# A minibinder for a crustacean glutathione S-transferase

A lone cysteine, the only one in the target sequence, sits in the mostly helical site considered here. The target is a glutathione S-transferase from Eumalacostraca, and the binder is a 70-residue design with two helices. All structures and outcomes are computed predictions, and none has been confirmed by experiment.

Target sequence: MWESRAICSYLANQHGKEDLYPKDAKIRSKIDFLMYFDMGTLYHRFGEYVYPVMFRGEDTPNPEKLEKLHEALGWLDGYLEGHNWAVGNNITIADHVLVSTVSTFEAAGIDVAKYSNVAAWLERSKTTMPGYAEVNQPGADAFGKMAKAKFGSS

Starting binder: MIGEFLAEVFYEFSFVLLFLRYLEHDRKNSDDGDDDDDREELFEDYKMVRDAFERIAREFERLFREERRR

Structure prediction before any mutation:
């Protein structure tokens, strides 16, 4: 059994400094919440919107699924309110997971920039995470091109 | 089915790579006496995951090329 968010937790505990995944119960629970939110809500709703068109032969995107995805982005925007990072003002593993998710949405044509806290957080991530331009953006762009090819061929 | 599985793996590997790159960079800038061996382990882990990700990305691209020709 394999879970990439658990791999990030392991890596933070084994190799990271304590502030990336602090042992304080309140802070750690917020980080865990955001990683579960990403998996169970944010990316899940993105998949429900794009996978039928990308992989299941459906010709028409479902606007109700898109609306549910924007609802989840609105929640993320609210979680970022008043904070430099997803949990307070210190970068954590939650930011790395969420950045990959949200940058994939952006590359697929989802209007994430309408959420001002999300937009500011993405810009901050670009200057803070050396892998953003090197690894994350090319991967997100590749995914987005494939999604747009299916959505644009209608 | 196989395309959705590859998309899930592709997405999940991307944030593991993002975080591994961050950790490797953070260790590079540290003056801690244990960092040289730890950094080499992180770099080996990064390379292994990157190589697996590149193989998955090629297969994902191949599947999309096949579907587009239909």

Each mutant is made from the template, meaning the best design so far, and compared with it.

## E4K/E8Q/E67R

These swaps replace binder glutamates 4 and 8 in helix 1 and 67 in helix 2. The starting design has no reliable placement on the target, so their contacts are unknown. Together the swaps yield a looser predicted binder. The mutant cannot be placed either, leaving no structural explanation, and it is dropped.

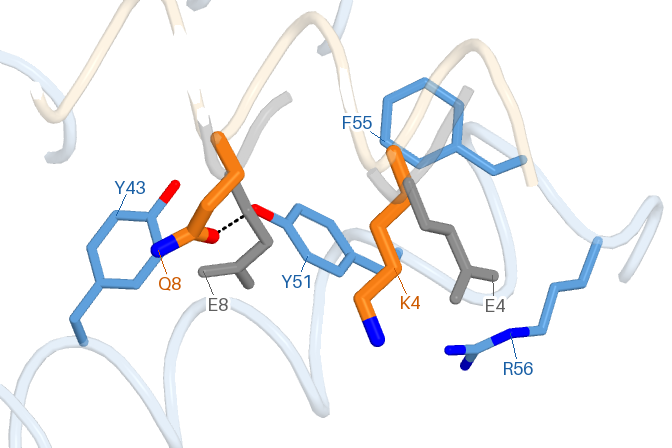
E4K and E8Q near target Y43, Y51, F55 and R56, with old side chains in gray, new ones in orange and target residues in blue. Each close-up shows one of several predicted models, with close polar atoms joined by dashes; some don't hold up in repeat predictions, and the text doesn't count them.

## F53Y

This swap adds a hydroxyl to a helix 2 ring whose contacts are likewise unknown. Predicted binding improves, and the mutant becomes the template. The binder now has a credible pose, though Y53 only grazes target G139, too little to explain the gain.

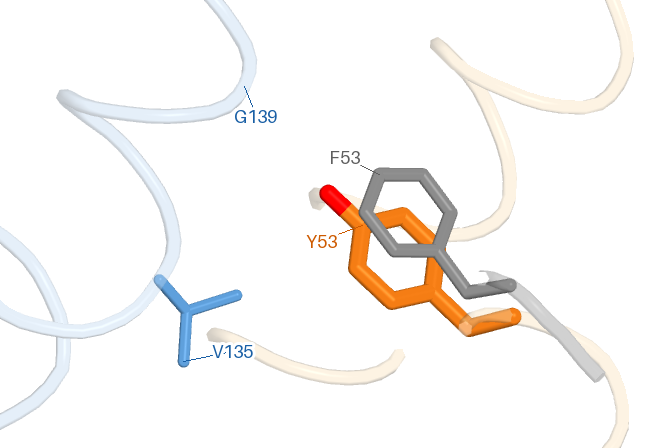
F53Y with target V135 and G139.

## A7F

Binder A7, in helix 1, rests against target F55 and F143. In the A7F mutant, predicted recognition of the target is poorer. The pose becomes uncertain again, perhaps because a ring is too bulky beside those aromatics. Alanine stays.

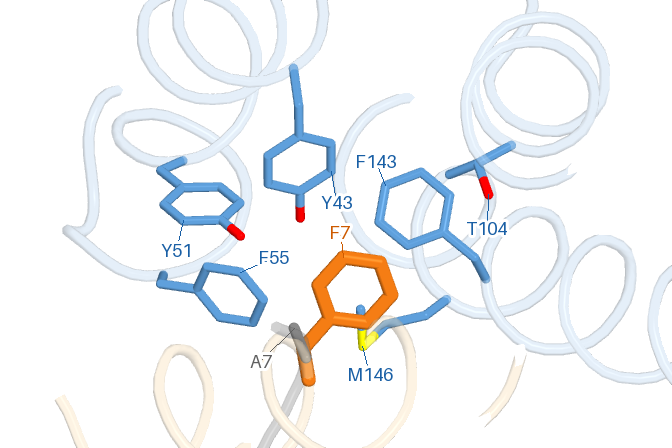
A7F with target Y43, Y51, F55, T104, F143 and M146.

## S14R

Binder S14, in helix 1, hydrogen-bonds to target S100. With arginine here, the modelled interaction is strengthened. R14 hydrogen-bonds to target T104 and the G139 backbone and lies against N136 and G139, while the backbone of binder Y11 picks up target S100. The longer side chain probably reaches polar partners that serine cannot. The swap is kept.

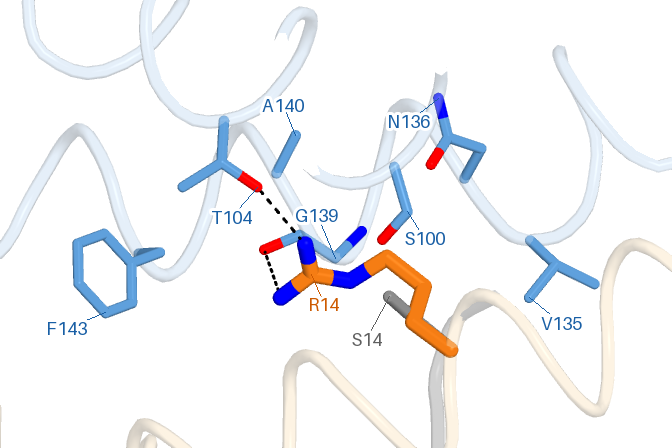
S14R with target S100, T104, N136 and G139.

## A7F with R14 present

In the current template, binder A7 contacts target Y51, F55 and F143. The thing to know about A7F here is that it weakens the predicted interaction. F7 meets the same aromatics, but binder E12 loses its salt bridge to target R5 and binder L63 leaves target M146. The extra bulk seems to shift the binder, so alanine is retained.

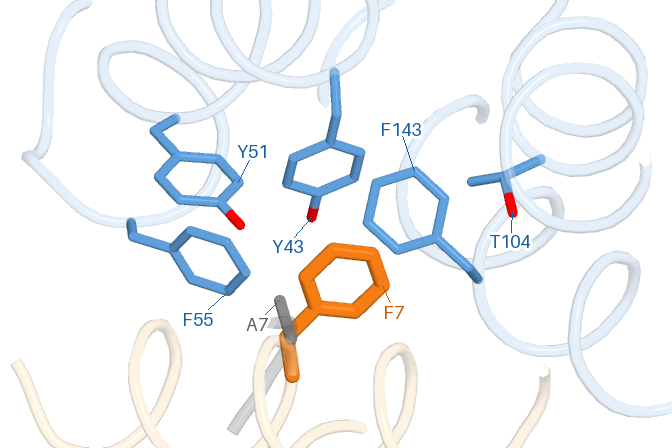
A7F with target Y51, F55 and F143.

## F15S/V16I/E67M

In helix 1, binder F15 lies against target S4, R5, C8, V97 and S100, and binder V16 touches target S4. In helix 2, E67 forms a salt bridge with target K150. The model estimates that these swaps boost binding, and all three enter the template.

S15 hydrogen-bonds to target S100, I16 extends to target I7, and M67 trades the salt bridge for packing against target F55, M146 and K150. Relief of crowding at position 15 and added nonpolar contact could both help, but no swap is isolated.

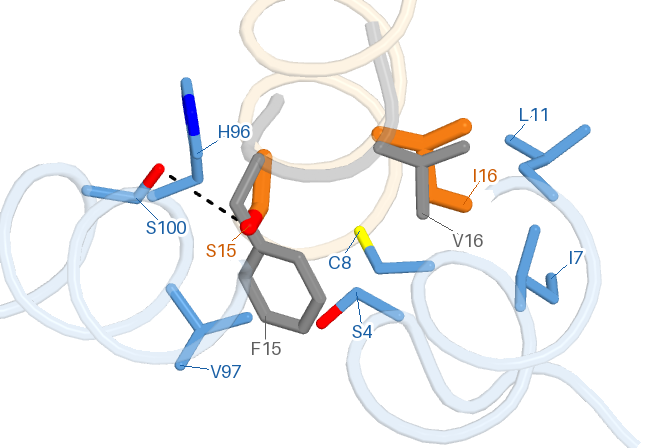
F15S and V16I with target S4, I7, C8, V97 and S100.

## F19Q

Binder F19, in helix 1, sits in a pocket lined by target C8, L11, A12, L20, I93 and H96. F19Q yields a much looser predicted binder and is dropped. Glutamine hydrogen-bonds to the target C8 backbone but loses L11, A12 and L20. An amide is probably a poor substitute for a ring in this largely nonpolar pocket.

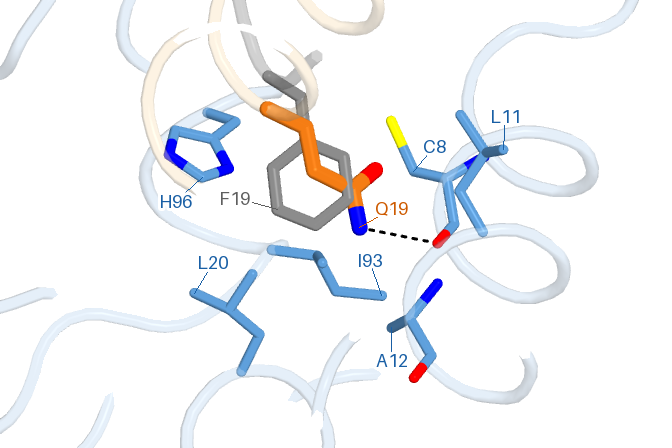
F19Q with target C8, L11, A12, L20, I93 and H96.

## F19Y/L23V/L42A/D45N

Binder F19 occupies that pocket, and nearby L23 touches target L11 and K17. In helix 2, L42 leans on target H15 and D45 brushes it. Predicted binding deteriorates sharply, and the template stands.

Y19 hydrogen-bonds to the backbone of target L11 and A12 but leaves C8. V23 keeps only target K17, and A42 and N45 have no lasting contact. Either the pocket's new hydroxyl or the reduced packing could be responsible.

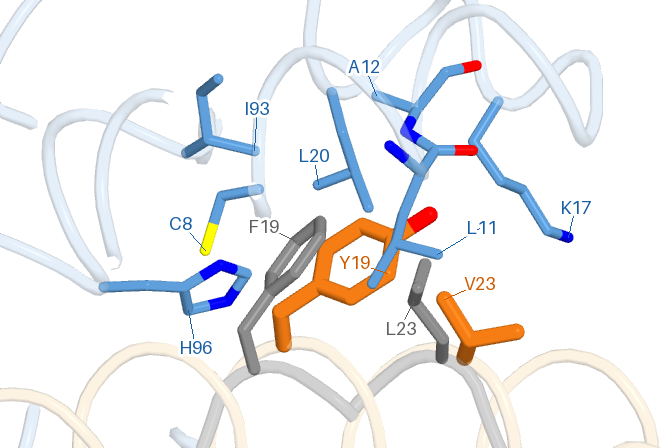
F19Y and L23V with target C8, L11, A12, K17 and H96.

## F60N

Binder F60, in helix 2, packs against target F143 and M146. In the F60N mutant, modelled recognition is far poorer. Asparagine scarcely reaches M146 and likely leaves this hydrophobic patch uncovered. Phenylalanine stays.

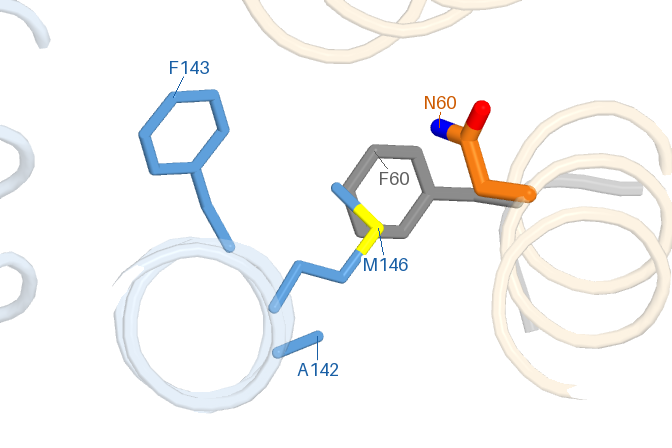
F60N with target A142, F143 and M146.

## E4Q

Binder E4 lies against target Y51 and F55 and forms a salt bridge with R56. With glutamine, the predicted interaction is strengthened, and the swap is carried forward. Q4 keeps the aromatic contacts and hydrogen-bonds to target R56. A neutral amide may be easier to bury beside those rings, though the contacts alone do not establish why.

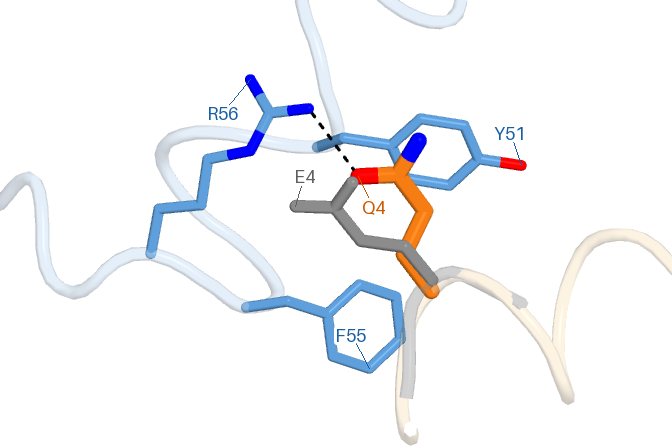
E4Q with target Y51, F55 and R56.

## E12G

Binder E12, in helix 1, hydrogen-bonds to the side chain and backbone of target S4 and pairs with R5, despite the like charge of target E3 nearby. E12G greatly weakens the computed interaction and is discarded. Glycine makes only glancing contact with S4. The lost polar network is the likely cause, and glycine may also destabilize the helix.

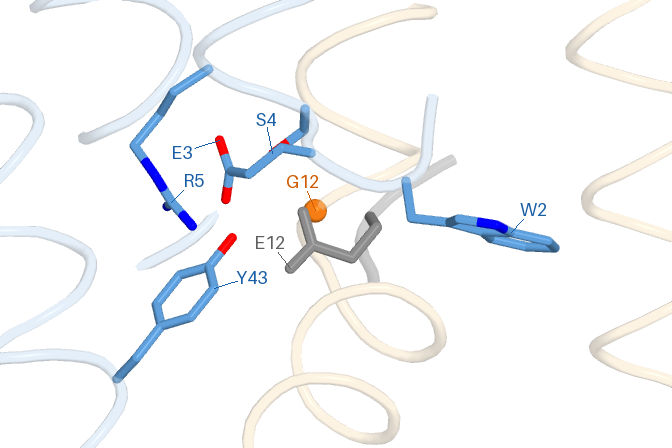
E12G with target E3, S4 and R5.

## G3I/F10A/Y11N/F13Y

All four swaps lie in helix 1. Binder G3 grazes target F55, F10 covers target G139 and A142, and F13 touches target W2. Binder Y11 hydrogen-bonds to target R5 and T101 and packs against Y43, S100 and T101. The model estimates that the set diminishes binding, so it is dropped.

I3 packs against target F55 and Y13 keeps W2, but A10 loses contact. N11 bonds to target S100 and T104 in place of R5 and T101. Losing the rings at 10 and 11 may outweigh the gains.

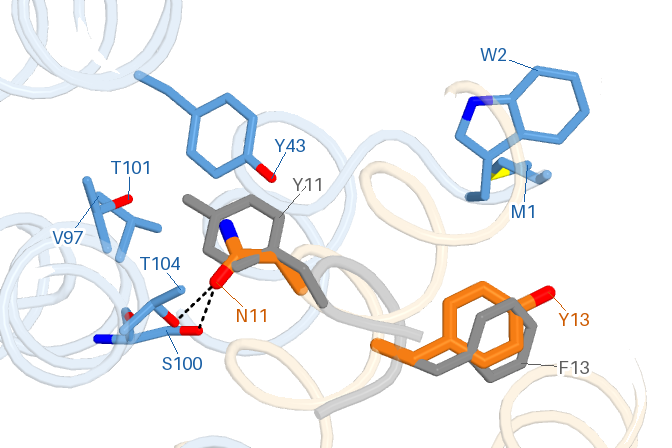
Y11N and F13Y with target W2, Y43, S100, T101 and T104.

## F60K

Binder F60 now contacts target A142, F143 and M146. F60K yields a far looser predicted binder and is not kept. Lysine makes no persistent contact with the target. Taken with F60N, this suggests that the patch needs a large nonpolar partner.

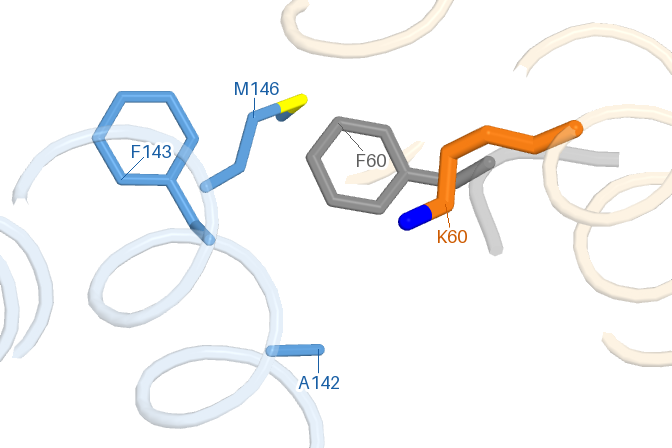
F60K with target A142, F143 and M146.

## Y22Q

Binder Y22, in helix 1, rests on target L20, I91 and H96. With Y22Q, predicted binding holds about steady. Glutamine gives up target I91 but reaches P130 and hydrogen-bonds to H96, apparently an even trade. The template keeps tyrosine.

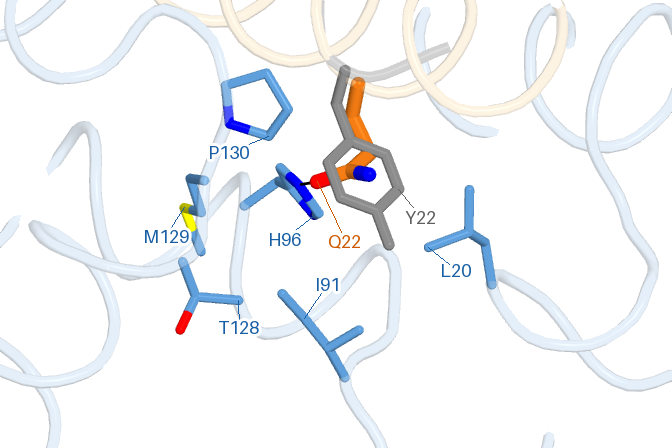
Y22Q with target L20, I91, H96 and P130.

## E8S/Y11T/F19M/L42V

Binder E8 touches target Y51, Y11 bonds to target R5 and T101, F19 fills the pocket at target C8, and L42 meets target H15. In this mutant, predicted recognition is poorer, and the template is unchanged.

S8 hydrogen-bonds to target Y51 and V42 keeps H15. However, T11 loses target R5 and T101, and M19 misses target A12 and L20. Either loss could matter, as could binder E12 no longer hydrogen-bonding to target S4.

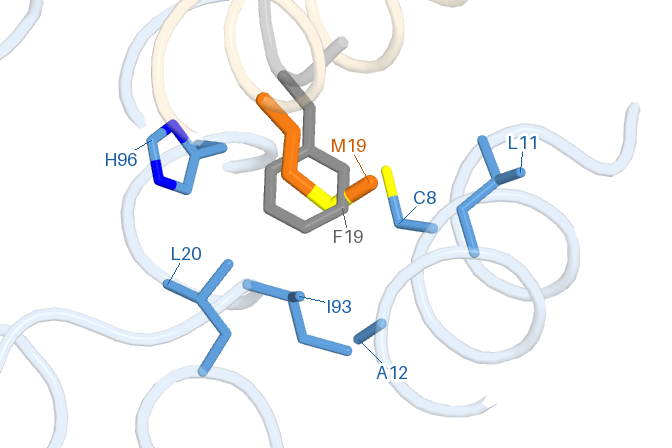
F19M with target C8, L11, A12, L20, I93 and H96.

## V49Y

Binder V49, in helix 2, has no consistent contact with the target. With tyrosine here, the modelled interaction is roughly preserved. Y49 reaches target I7, but that contact seems to add little, and the swap is not adopted.

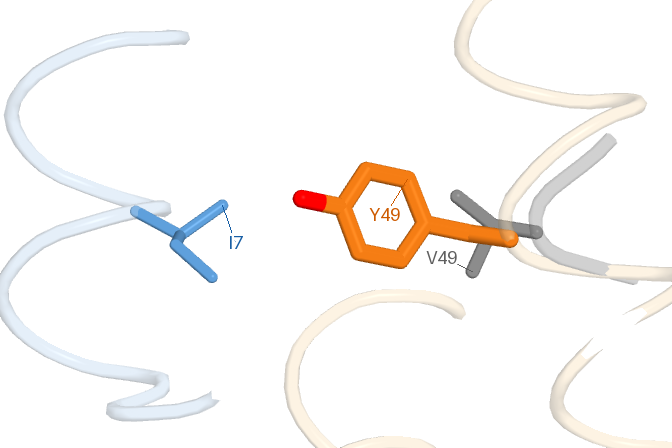
V49Y with target I7.

## G3A/Y11L/L23F

Binder G3 skims target F55, Y11 links target R5, Y43, S100 and T101, and L23 packs against target L11 and H15. These swaps greatly weaken the predicted interaction and are dropped. No trustworthy pose remains to show why. Leucine cannot make the hydrogen bonds of Y11's hydroxyl, but the other swaps may share the blame.

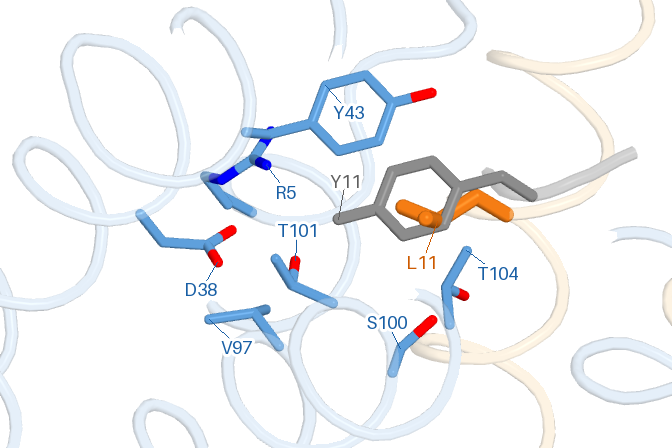
Y11L with target R5, Y43, S100 and T101.

## F5W/H25Y/D26T/D45Q

In helix 1, binder F5 brushes target M1, H25 rests on target P130, and D26 forms a salt bridge with target K17. In helix 2, D45 just reaches target H15. The model estimates that these swaps boost binding, and all are kept.

W5 has no stable contact, Y25 stays on target P130, and T26 only grazes K17. Q45 hydrogen-bonds to target Q14 and H15, and binder E41 also bonds to Q14. This polar network plausibly helps, although no mutant tests D45Q alone.

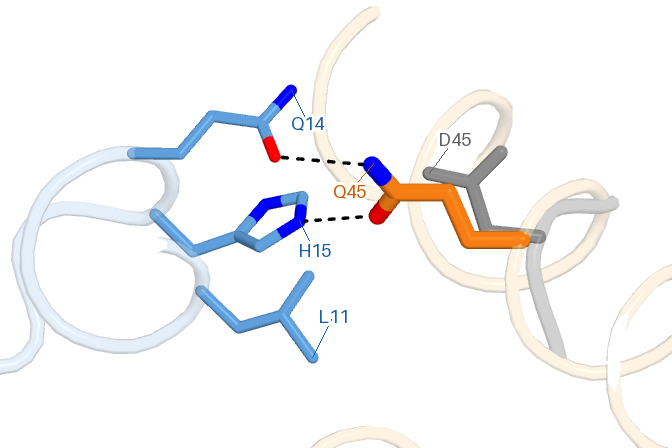
D45Q with target L11, Q14 and H15.

## The final design

That last mutant is the best overall, with a confident modelled interface and far better predicted binding than the start. It carries E4Q/F5W/S14R/F15S/V16I/H25Y/D26T/D45Q/F53Y/E67M.

Final binder: MIGQWLAEVFYEFRSILLFLRYLEYTRKNSDDGDDDDDREELFEQYKMVRDAYERIAREFERLFREMRRR

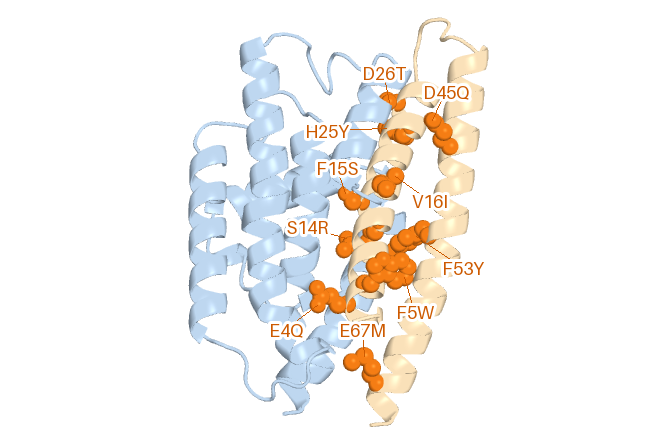
The final complex, with the target in pale blue, the binder in pale orange and side chains that differ from the start as orange spheres.

## What this target wants

The predictions favor two hydrophobic anchors: binder F19 in the pocket of target C8, L11, L20, I93 and H96, and binder F60 on target A142, F143 and M146. Around the second, binder L63, F64 and M67 extend the nonpolar contact.

They also favor specific polar side chains along helix 1. Binder E12 engages target S4 and R5, R14 reaches target T104 and N136, and neutral Q4 does better than glutamate beside target Y51, F55 and R56. Every mutant replacing binder Y11 fares worse, though each carries other swaps. Binder S15, I16, Q45 and M67 are likewise supported only as parts of groups. Y53 helps for unclear reasons, while positions 22 and 49 tolerate the changes tried.

On these predictions, avoid polar or charged side chains at the anchors, a bulky ring at binder position 7, and glycine at position 12.